Interviewer: A loop proline, with several binder residues gathered around it, marks this site on a desulfoferrodoxin ferrous iron-binding domain-containing protein from Gammaproteobacteria. The binder is a nanobody, numbered sequentially along its chain.

The target sequence is: MDRRKFFAVSLAGAAGSLLVAKPVLAGSGNALKTSLAGGIYYTKENPGRWAAKAGGHAPLVESQKGMVMVTTPHEMNEYEHYIIKHTLLDANMNVLGETLFDPMKDKAAVSQYEIKDYRGVAYALSMCNLHDCWVTEFTV

The starting nanobody is: QLQLVESGGGLVQAGGSLRLSCTASGSVFRMGWFRQGPGKEREFVAVIIVVIDFTYYVDSVKGRFTISRDNAKNTLYLQMNSLKSEDTAVYYCAAYTLGDSSERYWGKGTRVTVSS

Computed backbone of the complex, before any changes:
Amino acid sequence: MDRRKFFAVSLAGAAGSLLVAKPVLAGSGNALKTSLAGGIYYTKENPGRWAAKAGGHAPLVESQKGMVMVTTPHEMNEYEHYIIKHTLLDANMNVLGETLFDPMKDKAAVSQYEIKDYRGVAYALSMCNLHDCWVTEFTV
Amino acid sequence: QLQLVESGGGLVQAGGSLRLSCTASGSVFRMGWFRQGPGKEREFVAVIIVVIDFTYYVDSVKGRFTISRDNAKNTLYLQMNSLKSEDTAVYYCAAYTLGDSSERYWGKGTRVTVSS
Repeated sequence: MDRRKFFAVSLAGAAGSLLVAKPVLAGSGNALKTSLAGGIYYTKENPGRWAAKAGGHAPLVESQKGMVMVTTPHEMNEYEHYIIKHTLLDANMNVLGETLFDPMKDKAAVSQYEIKDYRGVAYALSMCNLHDCWVTEFTV
Repeated sequence: QLQLVESGGGLVQAGGSLRLSCTASGSVFRMGWFRQGPGKEREFVAVIIVVIDFTYYVDSVKGRFTISRDNAKNTLYLQMNSLKSEDTAVYYCAAYTLGDSSERYWGKGTRVTVSS
């Protein structure tokens, strides 16, 4: 399973007991599943239609022993163009923490969290009012 | 191309202090320090967000290290006090620019050796 997806989509149905050398050249045959990143949400690796925007939208994460800092290097231009919020999700898509930004007061999209009872794979979401939701996978 | 130049590394006895500097050649959004000890992966140390008074430290250096910035000189500082042998590392300045072209830039590093 690719653990970097919001929608934990399984490809198990095609797996069988195949011992092939290069099934990859034929692809997975499911274009909708491969387009979730870069189509519904966006990552630095799969920025889709927002390829020119990845540098300013993909959230940066520093994580250490349950302390997490999230930074989106995006201008906070009042309500015209800004980062609406950061959201942290665990591997089961439960919310670990969330910060709503007020661009009239918050001059940088920075948030900090203490995660006490969860360790493992997590996702930092950064939502722009014009350029959709961006995701960075990290470990808590 | 943003350039970062570190200085201030050296040899110091345990319990001693050093001050590292990093000068950036252009505008930055976020500046900080990473370090790489012998045989270890590079790890986060501390960061400052330039436009606001926000700093963030790895737990192992809290209370001993202080990050600060002189905006007029475009220079980041790391004051390292109460140094321990485990602080021995090459210290790298890192920065991110703001906006669509934001990316991470690294300095060449400055070596800190803490002898016991």

How do they meet?

Designer: Every structure and binding effect here is computed rather than measured. That proline, target Pro73, touches binder Phe29, Leu98 and Ser102. Binder Phe54 and Tyr56 lie against the target's strands, while binder Arg30 and Asp100 form salt bridges with target Glu62 and Lys53, respectively. This design is the baseline until a mutant outranks it.

Interviewer: What do Phe29Met, Tyr96Phe and Asp100Asn do together?

Designer: The mutant ranks far lower, with no reliable placement on the target. It gives up a ring against target Pro73, a hydroxyl on the residue touching Leu60, and the charge paired with Lys53. Any of these could matter.

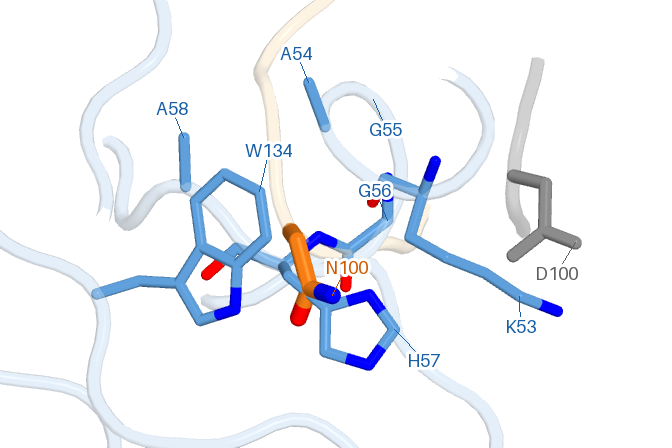
Asp100Asn, overlaid on the baseline pose near target Lys53 and Gly55, with the old side chain gray, the new one orange and target residues blue. The close-ups each come from a single predicted structure, whose polar contacts are dashed; only those that persist from model to model count as bonds in the text.

Interviewer: And Leu98Glu alone?

Designer: It is computed to be strongly unfavorable. Leucine rests against target Pro73, His74 and Glu75, whereas the mutant's position is uncertain. Glutamate plausibly spoils a nonpolar contact and brings negative charge too near Glu75.

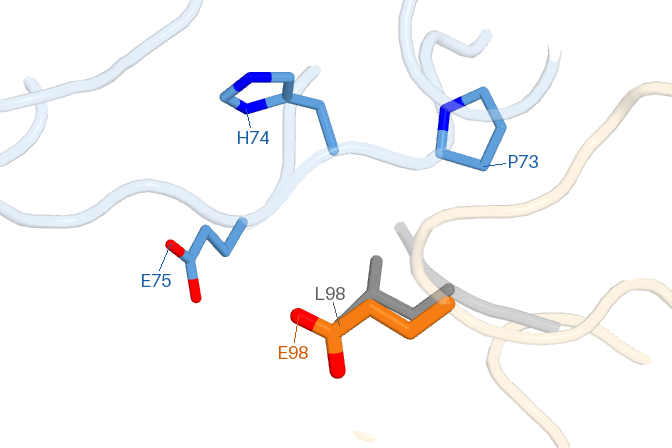
Leu98Glu beside target Pro73, His74 and Glu75.

Interviewer: How does Phe29Tyr fare?

Designer: It ranks about level, so the baseline stays. Phenylalanine touches target Thr71, Pro73 and Ala108, and tyrosine keeps only Pro73. The added hydroxyl seems tolerated, with no clear benefit.

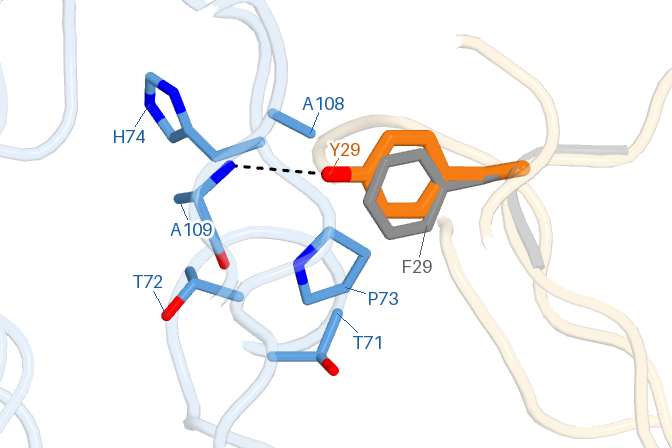
Phe29Tyr near target Thr71, Pro73 and Ala108.

Interviewer: What about Thr97Phe with Asp100Gln?

Designer: That pair ranks much lower and yields no dependable complex. Binder Thr97 only grazes target Pro73, and a bulky ring may not fit there. Glutamine also lacks aspartate's charge for target Lys53, so the cause is unresolved.

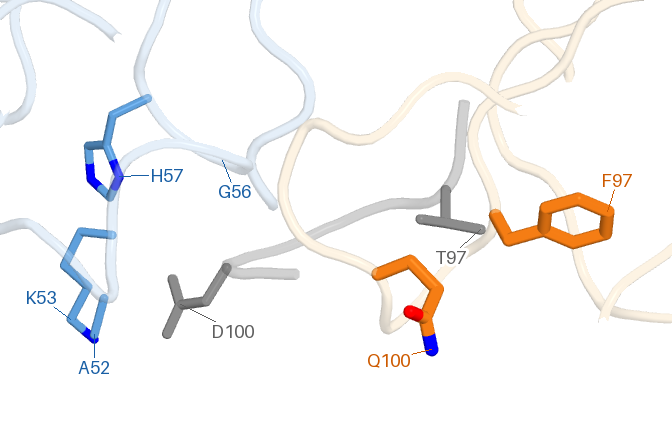
Asp100Gln and Thr97Phe, overlaid on the baseline pose near target Lys53 and Gly56.

Interviewer: And Met31Gln, Ile52Val and Tyr96Asp?

Designer: Together they are computed to be highly unfavorable, and the new contacts cannot be trusted. In the baseline, Met31 has no consistent target contact, Ile52 meets target Lys107 and Ala108, and Tyr96 covers target Leu60. A charge beside that leucine could be costly, but this mutant doesn't isolate it.

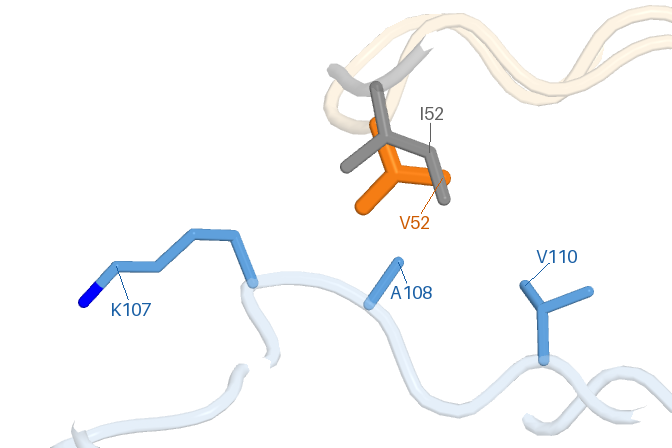
Ile52Val, overlaid on the baseline pose near target Lys107, Ala108 and Val110.

Interviewer: What does Tyr96Thr do by itself?

Designer: It ranks far lower, leaving no well-defined binding arrangement. A short, branched threonine probably cannot replace the broad surface that tyrosine presents to target Leu60.

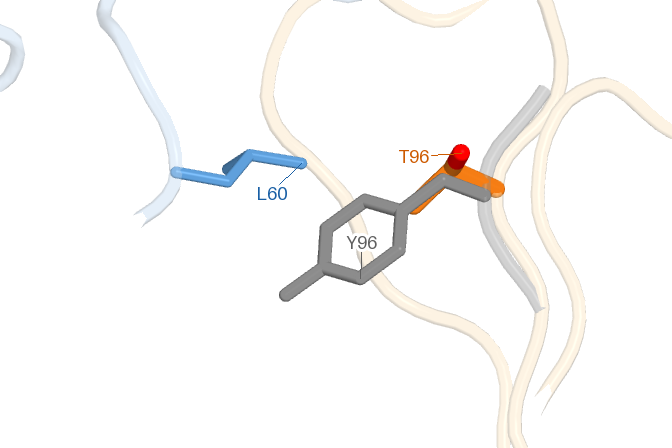
Tyr96Thr, overlaid on the baseline pose beside target Leu60.

Interviewer: And Tyr96Asn?

Designer: This mutant ranks lower. Asparagine still touches target Leu60, but other contacts shift. Binder Arg30 trades its packing on target Glu62 for Leu60 and loses its hydrogen bond to Thr71, while binder Leu98 leaves target Pro73. New hydrogen bonds from binder Ser101 to target Gly55 apparently don't compensate.

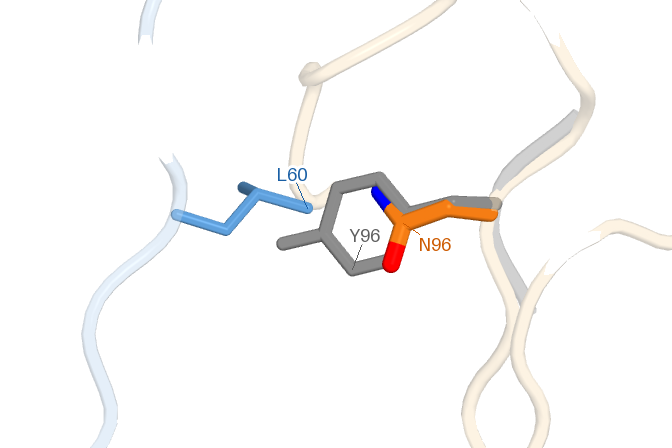
Tyr96Asn beside target Leu60.

Interviewer: What happens with Tyr56Trp and Asp100Glu?

Designer: The pair is computed to be favorable and becomes the baseline. Binder Tyr56 hydrogen-bonds to target Gln64 and the Met67 backbone, and touches Met69 and Gln112. Tryptophan instead spreads over Met67, Val68 and Met69 and hydrogen-bonds to Gln112. Its larger ring may suit that nonpolar stretch.

Binder Glu100 stays against target Lys53, without aspartate's salt bridge in this model, and bonds to the backbone of Gly56 in place of Gly55. Binder Arg30 also reaches target Met69. Neither mutation can take sole credit.

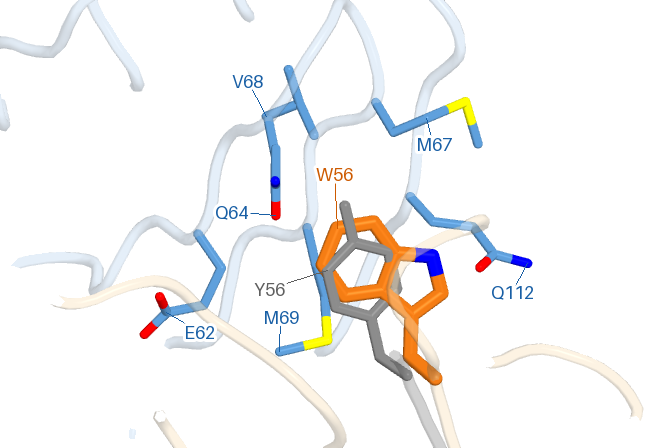
Tyr56Trp among target Gln64, Met67, Val68, Met69 and Gln112.

Interviewer: How about Thr97Val, Leu98Gln and Gly99Gln?

Designer: They rank much lower, with no trustworthy placement. Binder Leu98 normally lies along the target's Pro73 loop, and binder Gly99 makes backbone hydrogen bonds with target Gly56 and Pro73. Making the leucine polar or crowding the glycine's space might disrupt that fit, and the valine could contribute too.

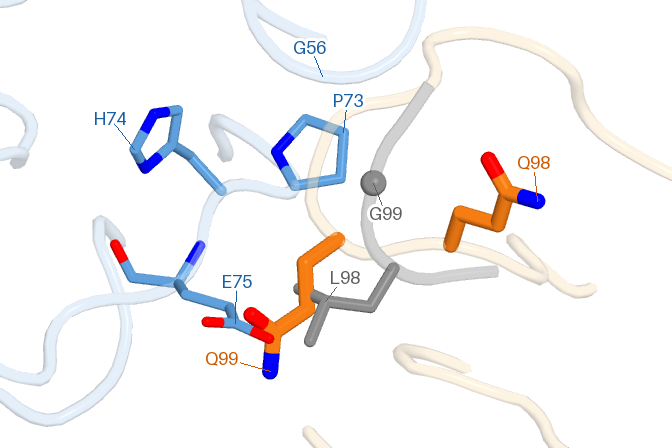
Gly99Gln and Leu98Gln, overlaid on the baseline pose near target Gly56, Pro73 and Glu75.

Interviewer: What of Trp56Tyr, Leu98Phe and Glu100Asp?

Designer: The combination is computed to be strongly unfavorable. Phenylalanine touches the same target residues as leucine, and aspartate regains the salt bridge to target Lys53, but tyrosine loses tryptophan's packing on target Met67 and Val68. Contacts also shift at binder Phe29 and Arg30. Because this undoes the favorable pair, phenylalanine's own effect is unclear.

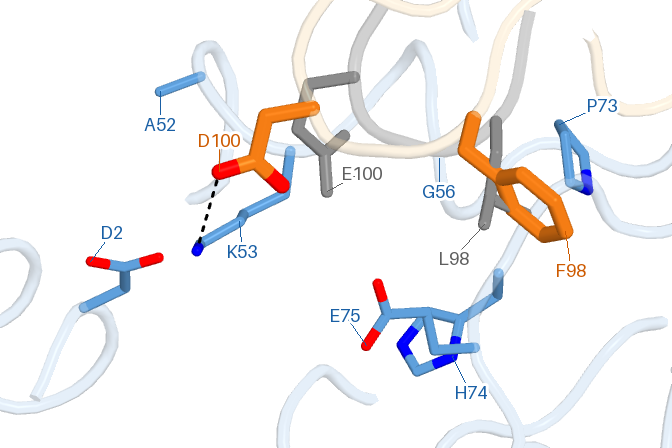
Glu100Asp and Leu98Phe near target Lys53, Pro73, His74 and Glu75.

Interviewer: And Phe29Tyr combined with Val51Gly and Ile52Val?

Designer: This mutant ranks higher, and all three mutations carry forward. Binder Tyr29 keeps target Pro73 and hydrogen-bonds to the Thr72 backbone. Binder Val52 preserves the contacts with target Lys107 and Ala108, while Gly51 gives up a marginal touch there. Some packing by binder Arg30 and Phe54 disappears. Since Phe29Tyr alone is neutral in the starting design, the gain may depend on its surroundings, but the contacts don't settle how.

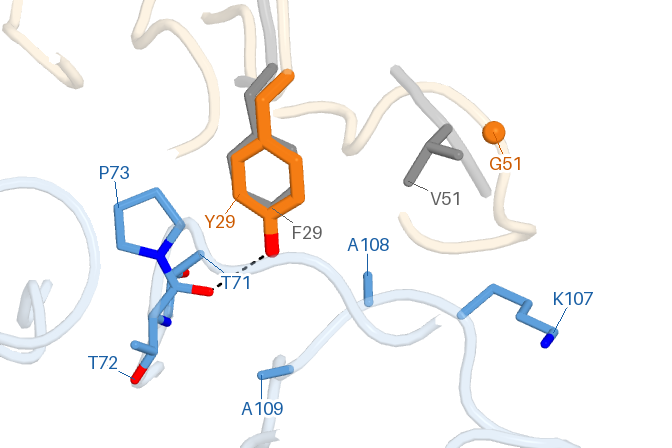
Phe29Tyr and Val51Gly near target Thr72, Pro73, Lys107 and Ala108.

Interviewer: What does Arg30Tyr do?

Designer: It is computed to be favorable and joins the baseline. Arginine forms a salt bridge with target Glu62 and a hydrogen bond with Thr71. Tyrosine both lies against Glu62 and hydrogen-bonds to it, while binder Tyr29 picks up the bond to target Thr71. A well-placed ring and hydroxyl seem to serve better here than a flexible positive charge.

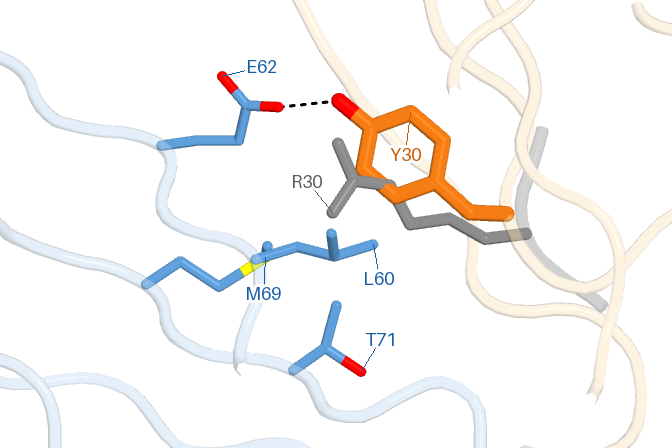
Arg30Tyr among target Leu60, Glu62, Met69 and Thr71.

Interviewer: And Tyr30Asp at the same position?

Designer: Aspartate ranks lower. It loses tyrosine's contacts with target Glu62 and only brushes Thr71, probably being too short and repelled by the glutamate. Binder Trp56 also loses target Ser63, and binder Glu100 loses a backbone bond to target Gly55.

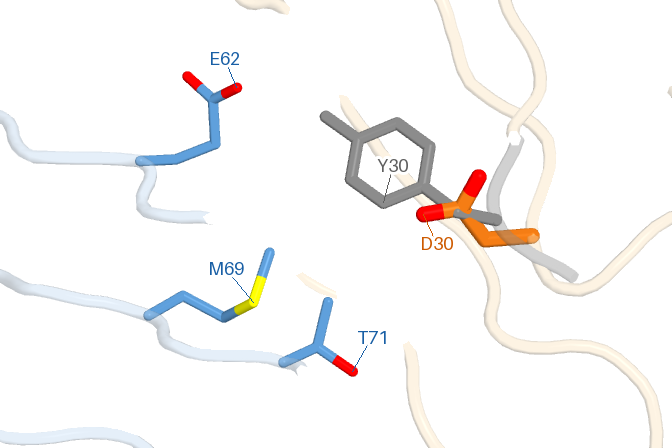
Tyr30Asp near target Glu62, Met69 and Thr71.

Interviewer: How does Tyr29Ala compare?

Designer: It ranks far lower. In this baseline, tyrosine touches target Thr71, Thr72, Pro73 and Ala108, hydrogen-bonding to Thr71 and the Thr72 backbone. Alanine makes no lasting contact, and binder Tyr30 loses its hold on target Glu62, suggesting that the ring also helps position its neighbor.

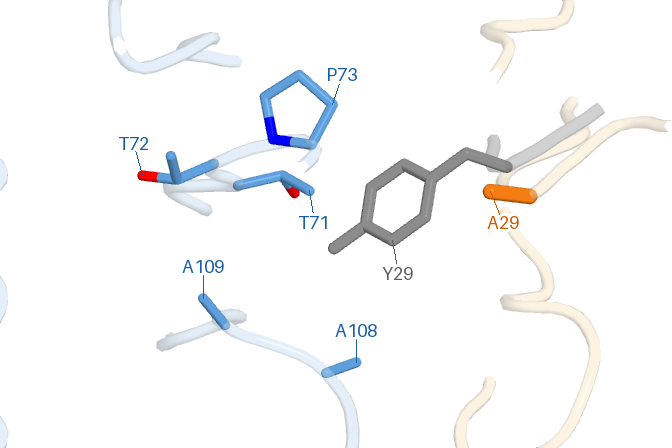
Tyr29Ala near target Thr71, Thr72, Pro73 and Ala108.

Interviewer: What about Phe54Leu with Glu100Asp?

Designer: That pair is computed to be very unfavorable. Leucine keeps target Val110 but loses Met69. Aspartate keeps the backbone bond to target Gly55, but lacks the packing on Ala52 and Lys53 and the Lys53 salt bridge that glutamate makes in this baseline. Binder Tyr29 loses its hydrogen bonds too, although others form elsewhere with target Gln64. Shorter reach at either position could be responsible.

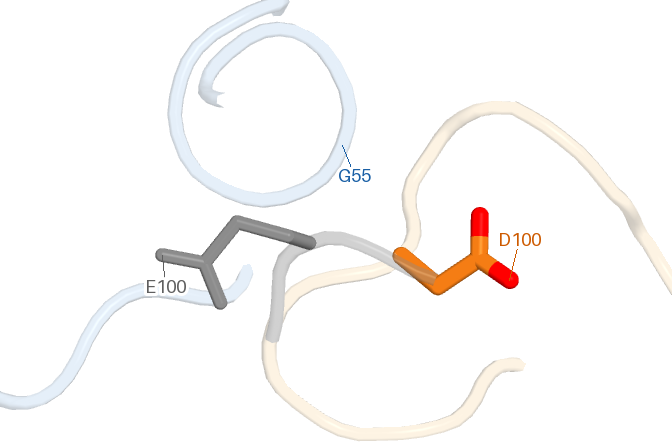
Glu100Asp beside target Gly55, with the baseline binder overlaid on the mutant's pose.

Interviewer: And Tyr96Arg?

Designer: Arginine ranks lower, so tyrosine stays. Both touch target Leu60, but binder Tyr30 shifts its packing from target Glu62 to Thr71, and binder Trp56 from target Ser63 and Gln64 to Gln112. As with asparagine, merely reaching the leucine seems insufficient, and the ring may help seat the wider interface.

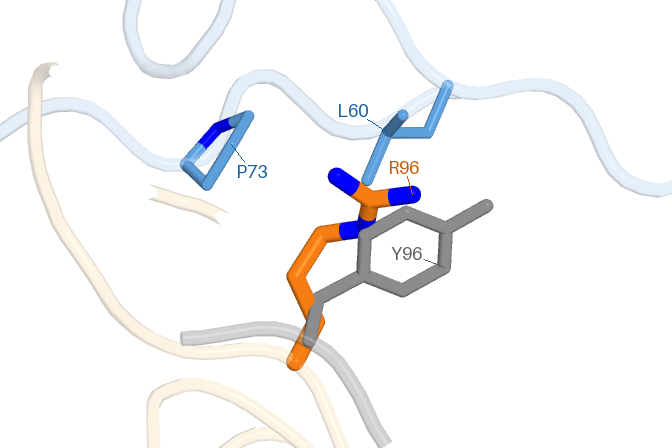
Tyr96Arg near target Leu60 and Pro73.

Interviewer: Which design ranks highest overall?

Designer: The one carrying Phe29Tyr, Arg30Tyr, Val51Gly, Ile52Val, Tyr56Trp and Asp100Glu. It ranks far higher than the start, and its interface is predicted with confidence.

Its sequence is: QLQLVESGGGLVQAGGSLRLSCTASGSVYYMGWFRQGPGKEREFVAVIIVGVDFTWYVDSVKGRFTISRDNAKNTLYLQMNSLKSEDTAVYYCAAYTLGESSERYWGKGTRVTVSS

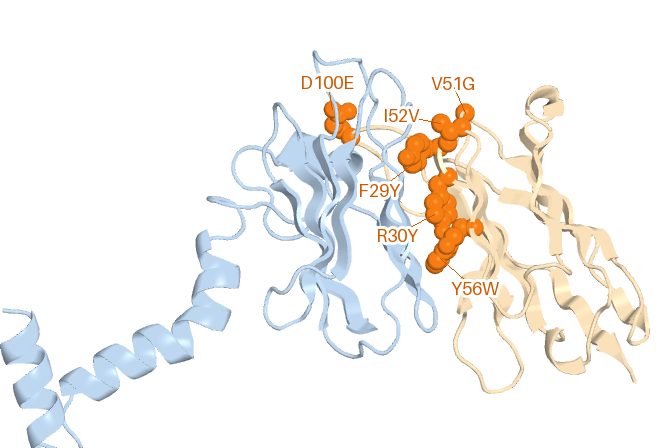
The whole final complex, with the target pale blue, the binder pale orange and side chains that differ from the start as orange spheres.

Interviewer: What does this target want from a binder?

Designer: The predictions favor aromatic side chains, several of which also hydrogen-bond. Single mutations best support binder Tyr29 against target Thr71 through Pro73, binder Tyr30 against target Glu62, and binder Tyr96 over target Leu60. They also favor nonpolar leucine over glutamate at binder position 98, beside target Pro73 and Glu75.

Evidence from combined mutations is less direct. It points to binder Trp56 and Phe54 around target Met69, glycine at binder position 99 for close backbone contact, and the longer acid, binder Glu100, reaching target Lys53.

The predictions argue against replacing those rings with small or charged side chains, and against placing acids beside the target's glutamates. A replacement that keeps its own contact can still rank lower, so its neighbors' contacts deserve checking too.